# Mutating a minibinder against a DUF4440 protein

The starting design is a helical minibinder of 77 residues, modelled against a DUF4440 domain-containing protein from Mycobacteriales. Every structure and binding outcome here is computed, with nothing measured.

Starting design: SESREEIRRRYRRKFDEVRKQVDEGGDKDDIIKLIKEFLDEDISREIRLLLSILLALVENGVKGQIEKVFKALENLL

Target, possibly one domain of the protein: MNTELMALLDEKAIVDVTIRYATALDTKDWQRLRECFTPDAVARYGVIADCTGVDAIIEQVSDGMDYLAQTQHILTNHVVLLDGDSATCVCYLQAQHLRDNAKPSWNFILAGQYSDSLVRTGDGWRISERSLELWWTAGDPAVIARD

Backbone model:
Amino acid sequence: MNTELMALLDEKAIVDVTIRYATALDTKDWQRLRECFTPDAVARYGVIADCTGVDAIIEQVSDGMDYLAQTQHILTNHVVLLDGDSATCVCYLQAQHLRDNAKPSWNFILAGQYSDSLVRTGDGWRISERSLELWWTAGDPAVIARD
Amino acid sequence: SESREEIRRRYRRKFDEVRKQVDEGGDKDDIIKLIKEFLDEDISREIRLLLSILLALVENGVKGQIEKVFKALENLL
Repeated sequence: MNTELMALLDEKAIVDVTIRYATALDTKDWQRLRECFTPDAVARYGVIADCTGVDAIIEQVSDGMDYLAQTQHILTNHVVLLDGDSATCVCYLQAQHLRDNAKPSWNFILAGQYSDSLVRTGDGWRISERSLELWWTAGDPAVIARD
Repeated sequence: SESREEIRRRYRRKFDEVRKQVDEGGDKDDIIKLIKEFLDEDISREIRLLLSILLALVENGVKGQIEKVFKALENLL
């Protein structure tokens, strides 16, 4: 398999990790979410506070989402840079949040950019470091601020 | 130790100063500094989230949402 084909397969696999992250969140599949990260992964800013280790990431995310009726995380505009067994991936995020399915007009959108560092592991590519740069929001922030 | 009421008053003062500077068209870097100082407090997850949103909106000049974030913060304080 030539070097260019290997790079394309790696790029696809890296994009697929970010998509798995999004679908895991939207289905609240915390085991699937865990499998997107290395055990010692670090996540910074935005919806997820500074978290060290995959257990902390899962705890923060699940705690922030368990009361929401629905979310939809849309990731686009991926740019992948490969460096052997390491990579970076930058993509856009728009995430819809509904507090109550009976009140869909009461919603909140977070929009911004994920910047990921990834490493190749024996189980495939995994996110080792993630940051969220928030660009704008729309709707009612009270949706995601459980009292 | 500091009582809940004393903590609430301190957080309200920090909130009021940020809101005042935003309302008066204060220096952007000064506003960012005030928000970051507030983020250094031992605040709830929800207040931290809203302040992180506020910080990003101020940094990016997204004015239409800032008032909604202030309202949500005020309801928590």

The binder sits on helices 3 and 4. Helix 3 runs from the target's Q60 past V47 and I144 to the strand residues F108, L110 and L134. Helix 4 lies along the target's T137 to P141 and reaches D147. Each round mutates the running best and is compared with it.

## Round 1: E46T

Problem: Is E46T predicted to make the binder stick better?

Solution: No, predicted binding stays roughly where it was. On helix 3, glutamate rests against the target's A145 and R146. Threonine keeps A145 and hydrogen-bonds to the R146 backbone, while binder L50 and L76 lose contacts and L55 gains one. These changes may cancel, and the starting design stays.

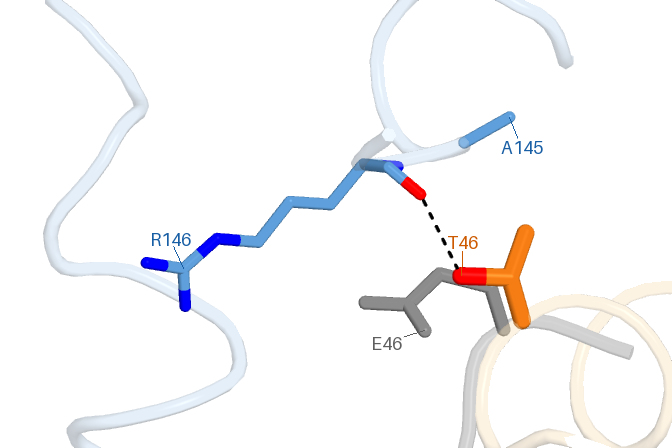
E46T beside target A145 and R146, with the old side chain gray, the new one orange and target residues blue. Only one of the repeated predictions is pictured each time, with dashes for its possible hydrogen bonds; some don't hold up in repeat predictions, and the text doesn't count them.

## Round 2: D42T, R45K, E46T

Problem: Do these mutations tend to improve or spoil modelled binding?

Solution: They tend to improve it, and all three carry forward. On helix 3, K45 trades arginine's hydrogen bonds to target Q60 for a salt bridge with D63. T46 behaves as before, and loop position 42 stays off the target. Binder R48 and S52 also gain contact with target I48. Since E46T alone changes little, the charge pair is a plausible cause, though untested alone.

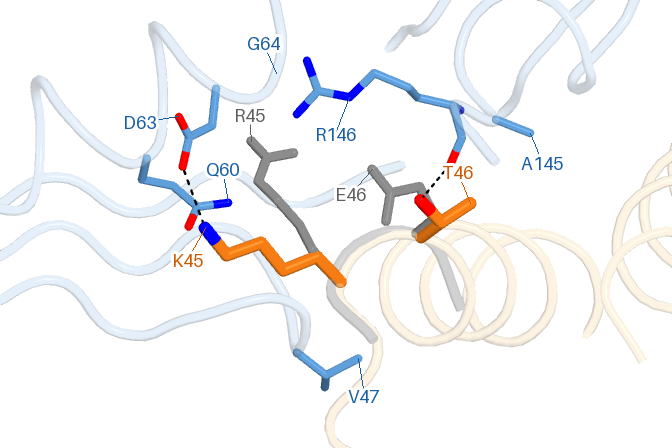
R45K and E46T near target Q60, D63, A145 and R146.

## Round 3: R48K, L57S, K68F

Problem: Would the predictions prefer this variant over the running best?

Solution: No, the running best is predicted to bind far better. In it, R48 on helix 3 hydrogen-bonds to the backbone of target V47 and I48, L57 meets target W136, and K68 on helix 4 meets target P141. The variant has no reliable placement, so the responsible mutation is unknown.

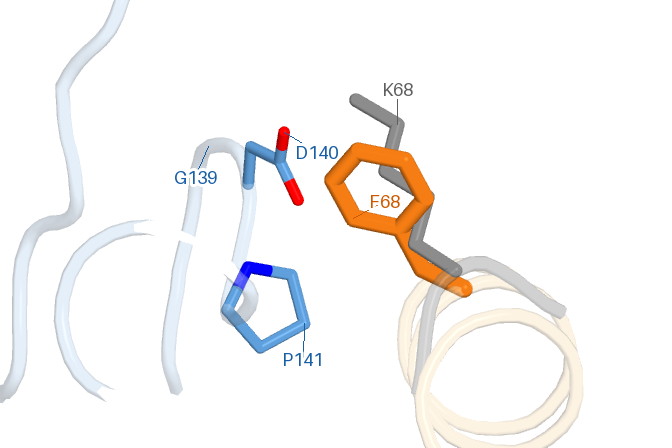
K68F near target G139, D140 and P141.

## Round 4: L39Y, R48L, V69E

Problem: Does this trio strengthen predicted binding?

Solution: No, it makes predicted binding far worse, and the model cannot settle on a pose. L39 on helix 2 normally touches target V47, and V69 touches target P141. Leucine cannot reproduce the side-chain hydrogen bonding of binder R48, and glutamate brings charge to a nonpolar contact. Either could hurt, as could the bulkier tyrosine.

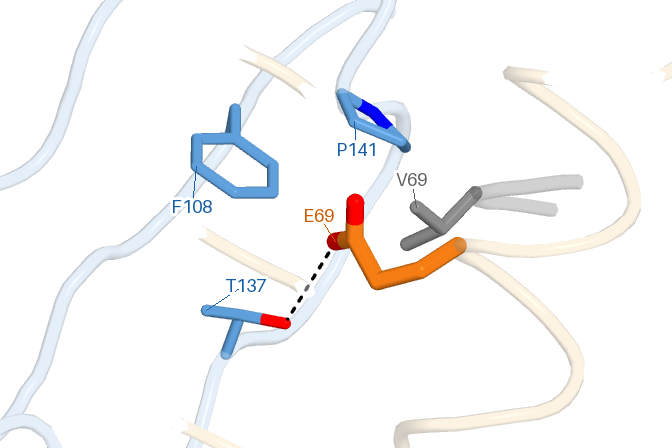
V69E near target F108, T137 and P141.

## Round 5: R48N, N60V

Problem: Is this pair expected to help or harm binding?

Solution: It is expected to harm it greatly, leaving no dependable pose. Both original helix 3 residues hydrogen-bond to target backbone, R48 at V47 and I48, and N60 at L134 and W135. Asparagine has less reach than arginine and valine has no polar group, so both attachments may suffer.

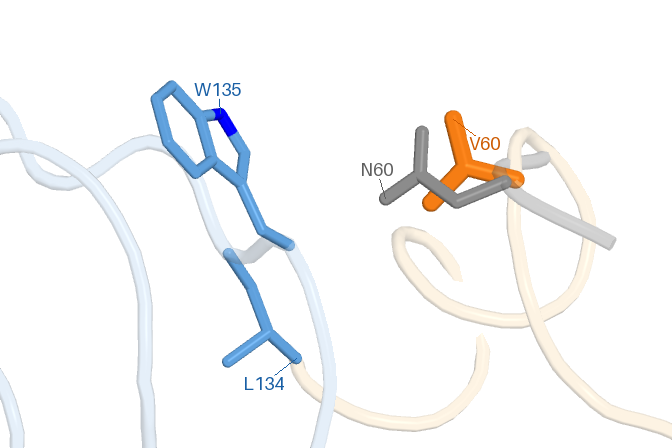
N60V beside target L134 and W135.

## Round 6: L57M, A72G, L76F

Problem: Would this variant be favored for engaging the target?

Solution: No, the running best is far ahead in predicted binding. Its L57 touches target W136, while A72 and L76 on helix 4 touch target P141 and D147. The variant cannot be placed confidently. Glycine may loosen the helix, but the three effects cannot be separated.

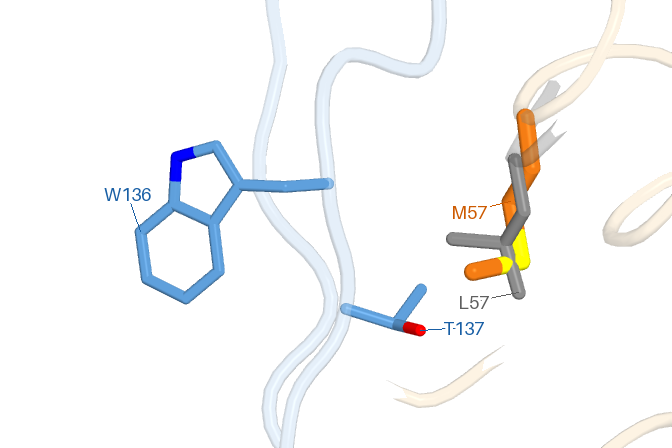
L57M near target W136 and T137.

## Round 7: S52Y, A56V

Problem: Do these mutations give a tighter predicted grip?

Solution: No, they make predicted binding worse. On helix 3, serine touches target I48, whereas tyrosine spreads over G46, V47, I48 and L134 and bonds to the L134 backbone. Valine adds target W135 to alanine's L134 contact. However, binder L57 and V62 leave target W136, and N60 loses its bond to target L134. The added bulk may push the helix's end away.

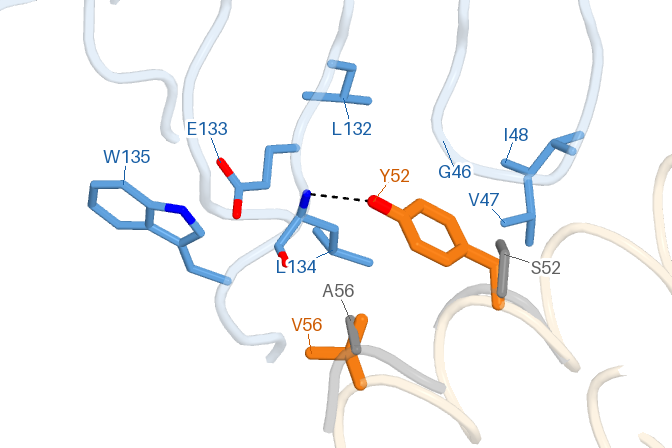
S52Y and A56V among target G46, V47, I48, L134 and W135.

## Round 8: R48Y

Problem: Does R48Y tend to improve or spoil modelled binding?

Solution: It seems to do neither, so R48 stays. Tyrosine packs against target V47 and I48 in place of arginine's backbone hydrogen bonds, and binder S52 gains a bond to the target's G46 backbone. This may compensate, so arginine appears not to be essential.

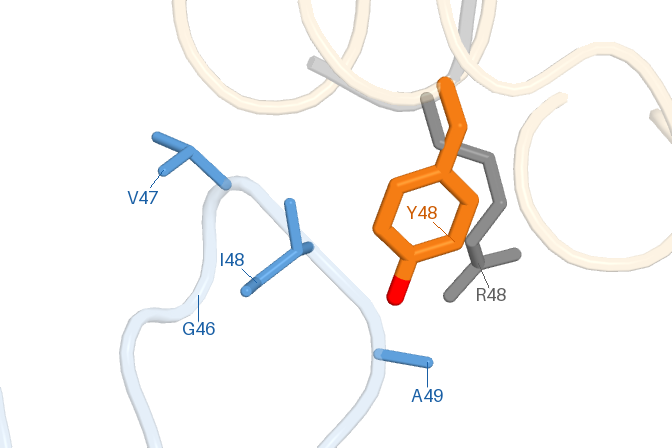
R48Y beside target G46, V47, I48 and A49.

## Round 9: K68P

Problem: Would K68P be preferred over the running best?

Solution: Yes, it is predicted to bind better and carries forward. Lysine and proline both touch target P141. Elsewhere, binder I53 regains target L134 and S52 loses target I48. Proline often disrupts helices, but this early in helix 4 its compact ring may settle well against the target's own proline. The contacts alone do not explain the gain.

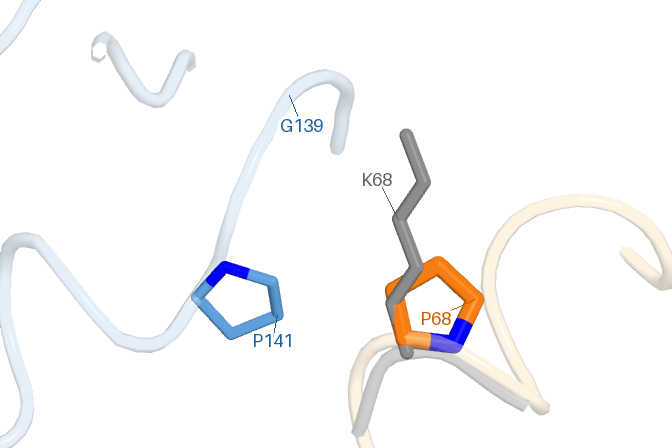
K68P beside target G139 and P141.

## Round 10: L34A, I53L, F70L

Problem: Is the binder expected to stick better with these mutations?

Solution: No, predicted binding gets worse. Leucine at 53 touches target F108 and L134 just as isoleucine does. Positions 34 and 70, on helices 2 and 4, have no lasting target contact before or after. Shrinking them may weaken the binder's own packing, but the interface offers little explanation.

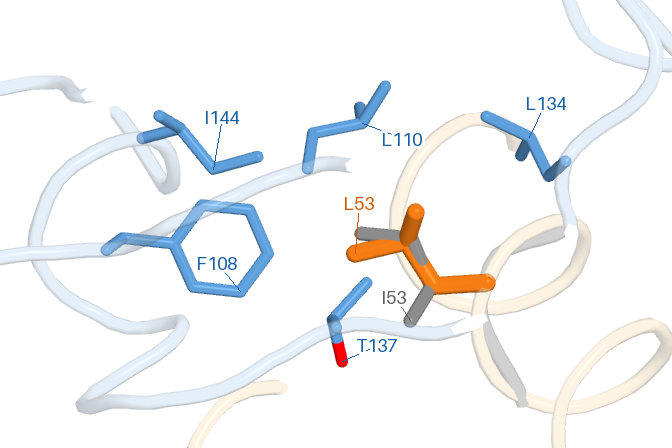
I53L among target F108, L110, L134, T137 and I144.

## Round 11: L39T, A56D

Problem: Does this pair help or hurt predicted binding?

Solution: It hurts badly, and no trustworthy pose emerges. Binder L39 makes no persistent target contact at this stage, while A56 rests on target L134. Putting aspartate's charge against that leucine is the likelier problem, although L39T may contribute.

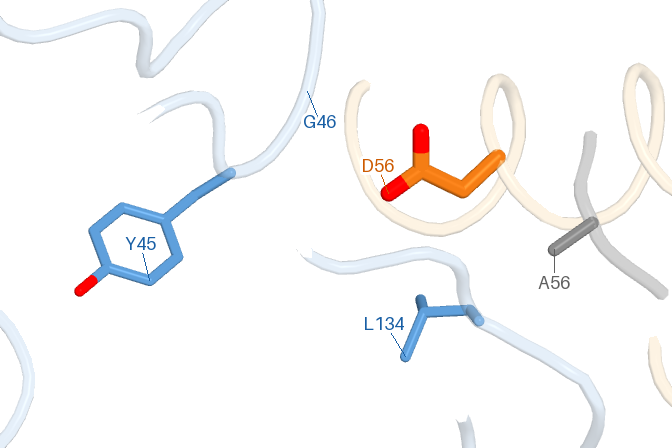
A56D near target Y45, G46 and L134.

## Round 12: L57F

Problem: Would the model favor L57F for engaging the target?

Solution: No, the running best is predicted to bind far better. Leucine lies against target W136, but with phenylalanine the binder has no convincing placement. This mutation acts alone, which suggests that the site cannot accommodate a large, rigid ring.

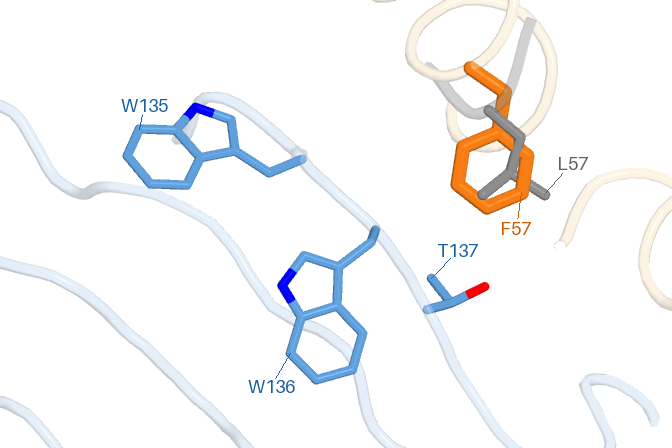
L57F beside target W135, W136 and T137.

## Round 13: R48K, L50E, V69F

Problem: Do these mutations make the modelled binder hold on better?

Solution: No, predicted binding becomes far worse. K48 loses arginine's faint contact with target I48. On helix 3, E50 presses a charged side chain against target P141, which leucine only grazes. F69 extends beyond valine's P141 contact to target F108 and T137, while binder V62 loses target W136 and Q65 loses packing on T137 and A138. Bulk or misplaced charge may displace this region.

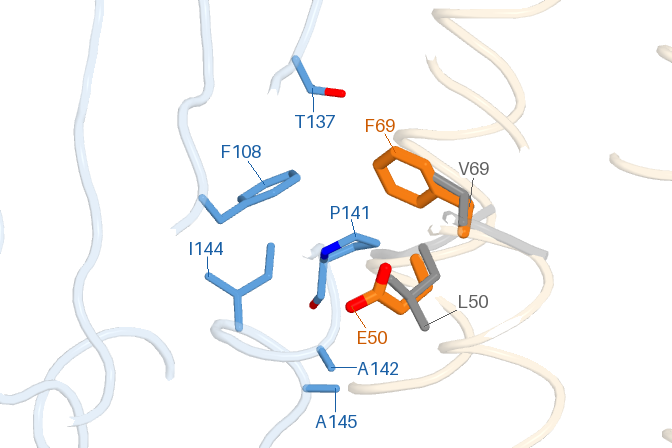
V69F and L50E near target F108, T137, P141, I144 and A145.

## Round 14: K36H, L39A, L57N

Problem: Does this trio tend to improve or spoil predicted binding?

Solution: It tends to improve it, and all three carry forward. N57 exchanges leucine's packing on target W136 for hydrogen bonds to the backbone and side chain of T137. On helix 2, A39 now meets target V47 and H36 brushes it, where neither predecessor holds a contact. Binder N60 loses its bond to target L134. Asparagine's amide plausibly suits this polar strand edge, but the credit belongs to the set.

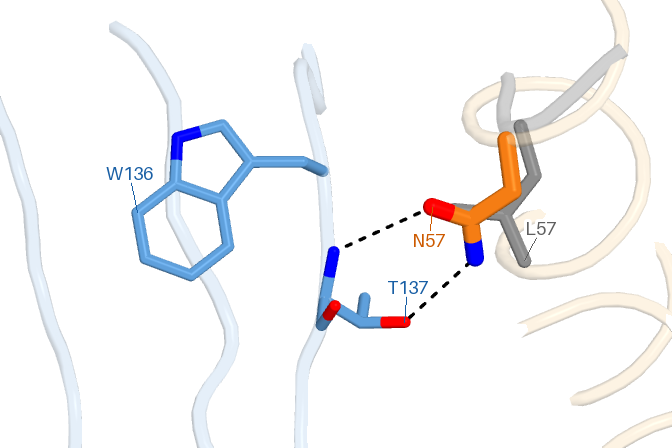
L57N beside target W136 and T137.

## Round 15: S3T

Problem: Would S3T be preferred over the running best?

Solution: No, neither is predicted to bind better, so S3 stays. This loop position near the binder's N terminus has no lasting target contact with either residue, which fits the outcome.

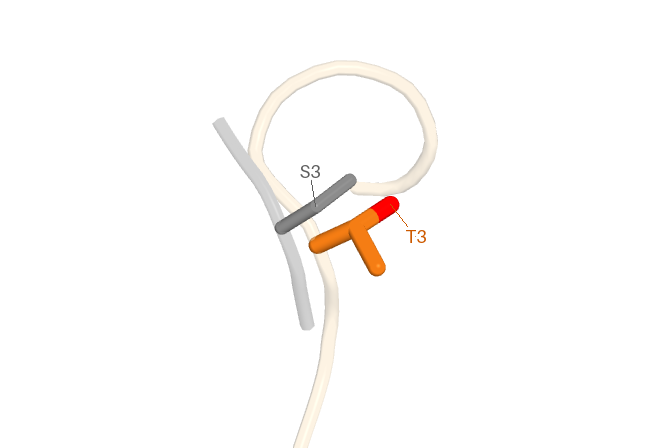
S3T, with no target residue close enough to be drawn.

## Round 16: P68I

Problem: Is P68I expected to make the binder stick better?

Solution: No, it makes predicted binding far worse. Isoleucine still touches target P141, but binder A72 loses that residue, V62 loses target W136 and I53 loses target L110. Proline's shape, more than nonpolar character alone, seems to help seat helix 4.

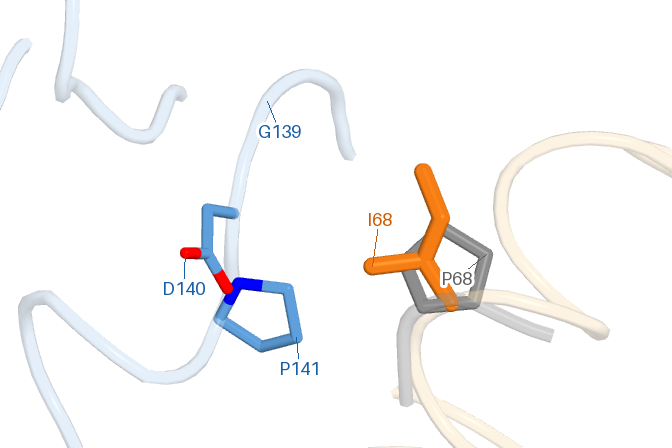
P68I beside target G139, D140 and P141.

## Round 17: L49M, V62M, L76Q

Problem: Do these mutations help or harm modelled binding?

Solution: They harm it. M49 keeps leucine's contacts with target I48 and I144, and M62 in the loop keeps target W136. Position 76 shifts from grazing target D147 to grazing A145 and R146. Binder N57 loses its bond to the target's T137 backbone, which may matter, though the responsible mutation is unclear.

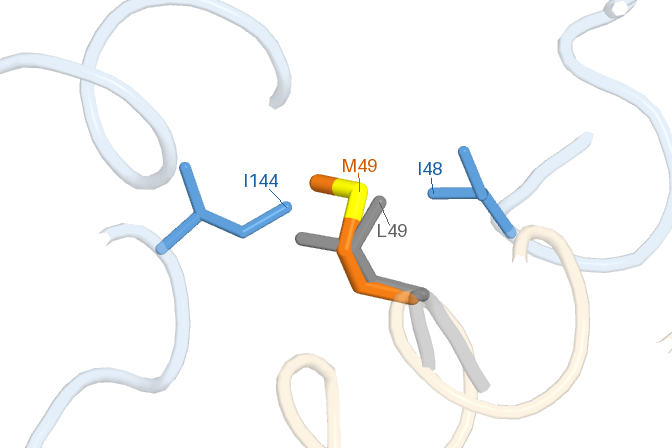
L49M between target I48 and I144.

## Round 18: L49M, L50M, L51N

Problem: Would the predictions choose this variant over the running best?

Solution: No, they strongly favor the running best. M49 again keeps its target partners, M50 adds target P141 and I144 to leucine's A145 contact, and N51 loses a light touch on target V47. Binder R48 loses its bond to the target's V47 backbone, and I53 leaves target I144. Longer side chains or the polar asparagine may unsettle helix 3.

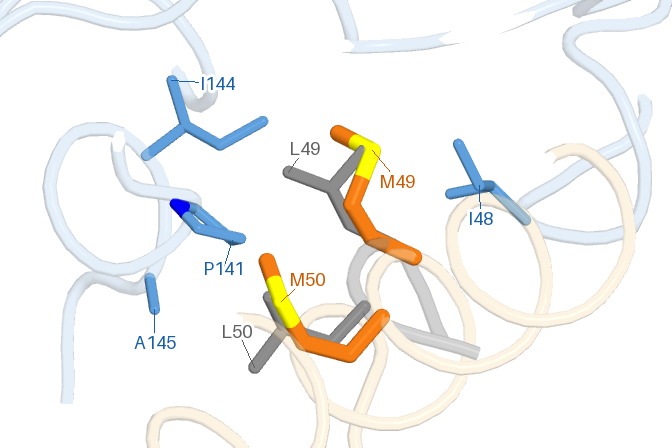
L50M and L49M near target I48, P141, I144 and A145.

## Round 19: S52G, I53V

Problem: Does this pair strengthen predicted binding?

Solution: Yes, it improves predicted binding and carries forward. Serine rests on target I48, whereas glycine only skims V47, I48 and L134. Valine keeps isoleucine's contacts with target F108 and T137 but drops L110 and I144. Binder H36 and L55 now pack against target V47, and K45 adds a salt bridge to target E59. Together, the smaller residues may let helix 3 settle more closely.

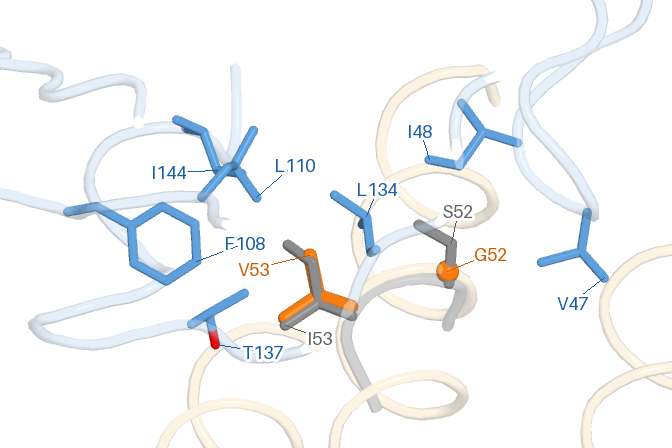
I53V and S52G among target V47, I48, F108, L134 and T137.

## The resulting design

The best design overall comes from round 19 and carries K36H, L39A, D42T, R45K, E46T, S52G, I53V, L57N and K68P. It is predicted to bind far better than the start, with a confidently modelled interface.

Final sequence: SESREEIRRRYRRKFDEVRKQVDEGGDKDDIIKLIHEFADETISKTIRLLLGVLLANVENGVKGQIEPVFKALENLL

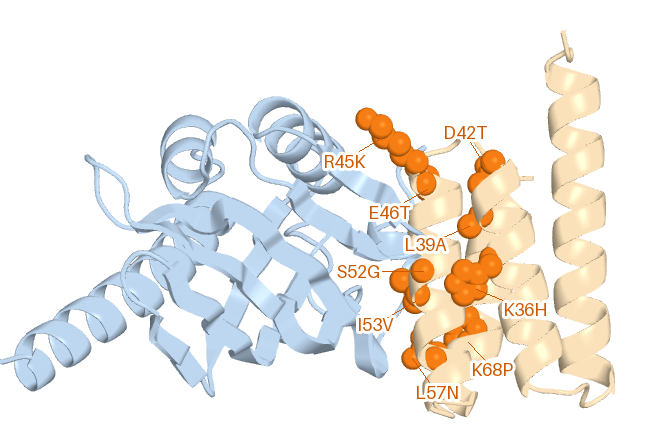
The whole final complex, with the target pale blue, the binder pale orange and the side chains that differ from the start as orange spheres.

## What this target wants

The predictions favor a closely fitting helix 3 with compact side chains in its middle: G52, V53 against target F108 and T137, and A56 against target L134. Binder L49 covers target I48 and I144, while H36, A39 and L55 gather around target V47. Position 48 accepts arginine or tyrosine there.

Polar residues frame this patch. Binder K45 pairs with target E59 and D63, and T46 bonds to the target's R146 backbone. Binder N57, N60 and Q65 hydrogen-bond along the target's W135 to G139 stretch, with binder V62 on target W136. Around target P141, the favored design places L50, V69, A72 and proline at 68, whose benefit is shown by single mutations.

The clearest things to avoid are phenylalanine at binder position 57 and isoleucine at 68. Combined mutations also argue, less firmly, against extra bulk at 52, 56 and 69, and against acidic residues at 50, 56 and 69. In these predictions, a side chain that touches more of the target often comes with lost contacts elsewhere.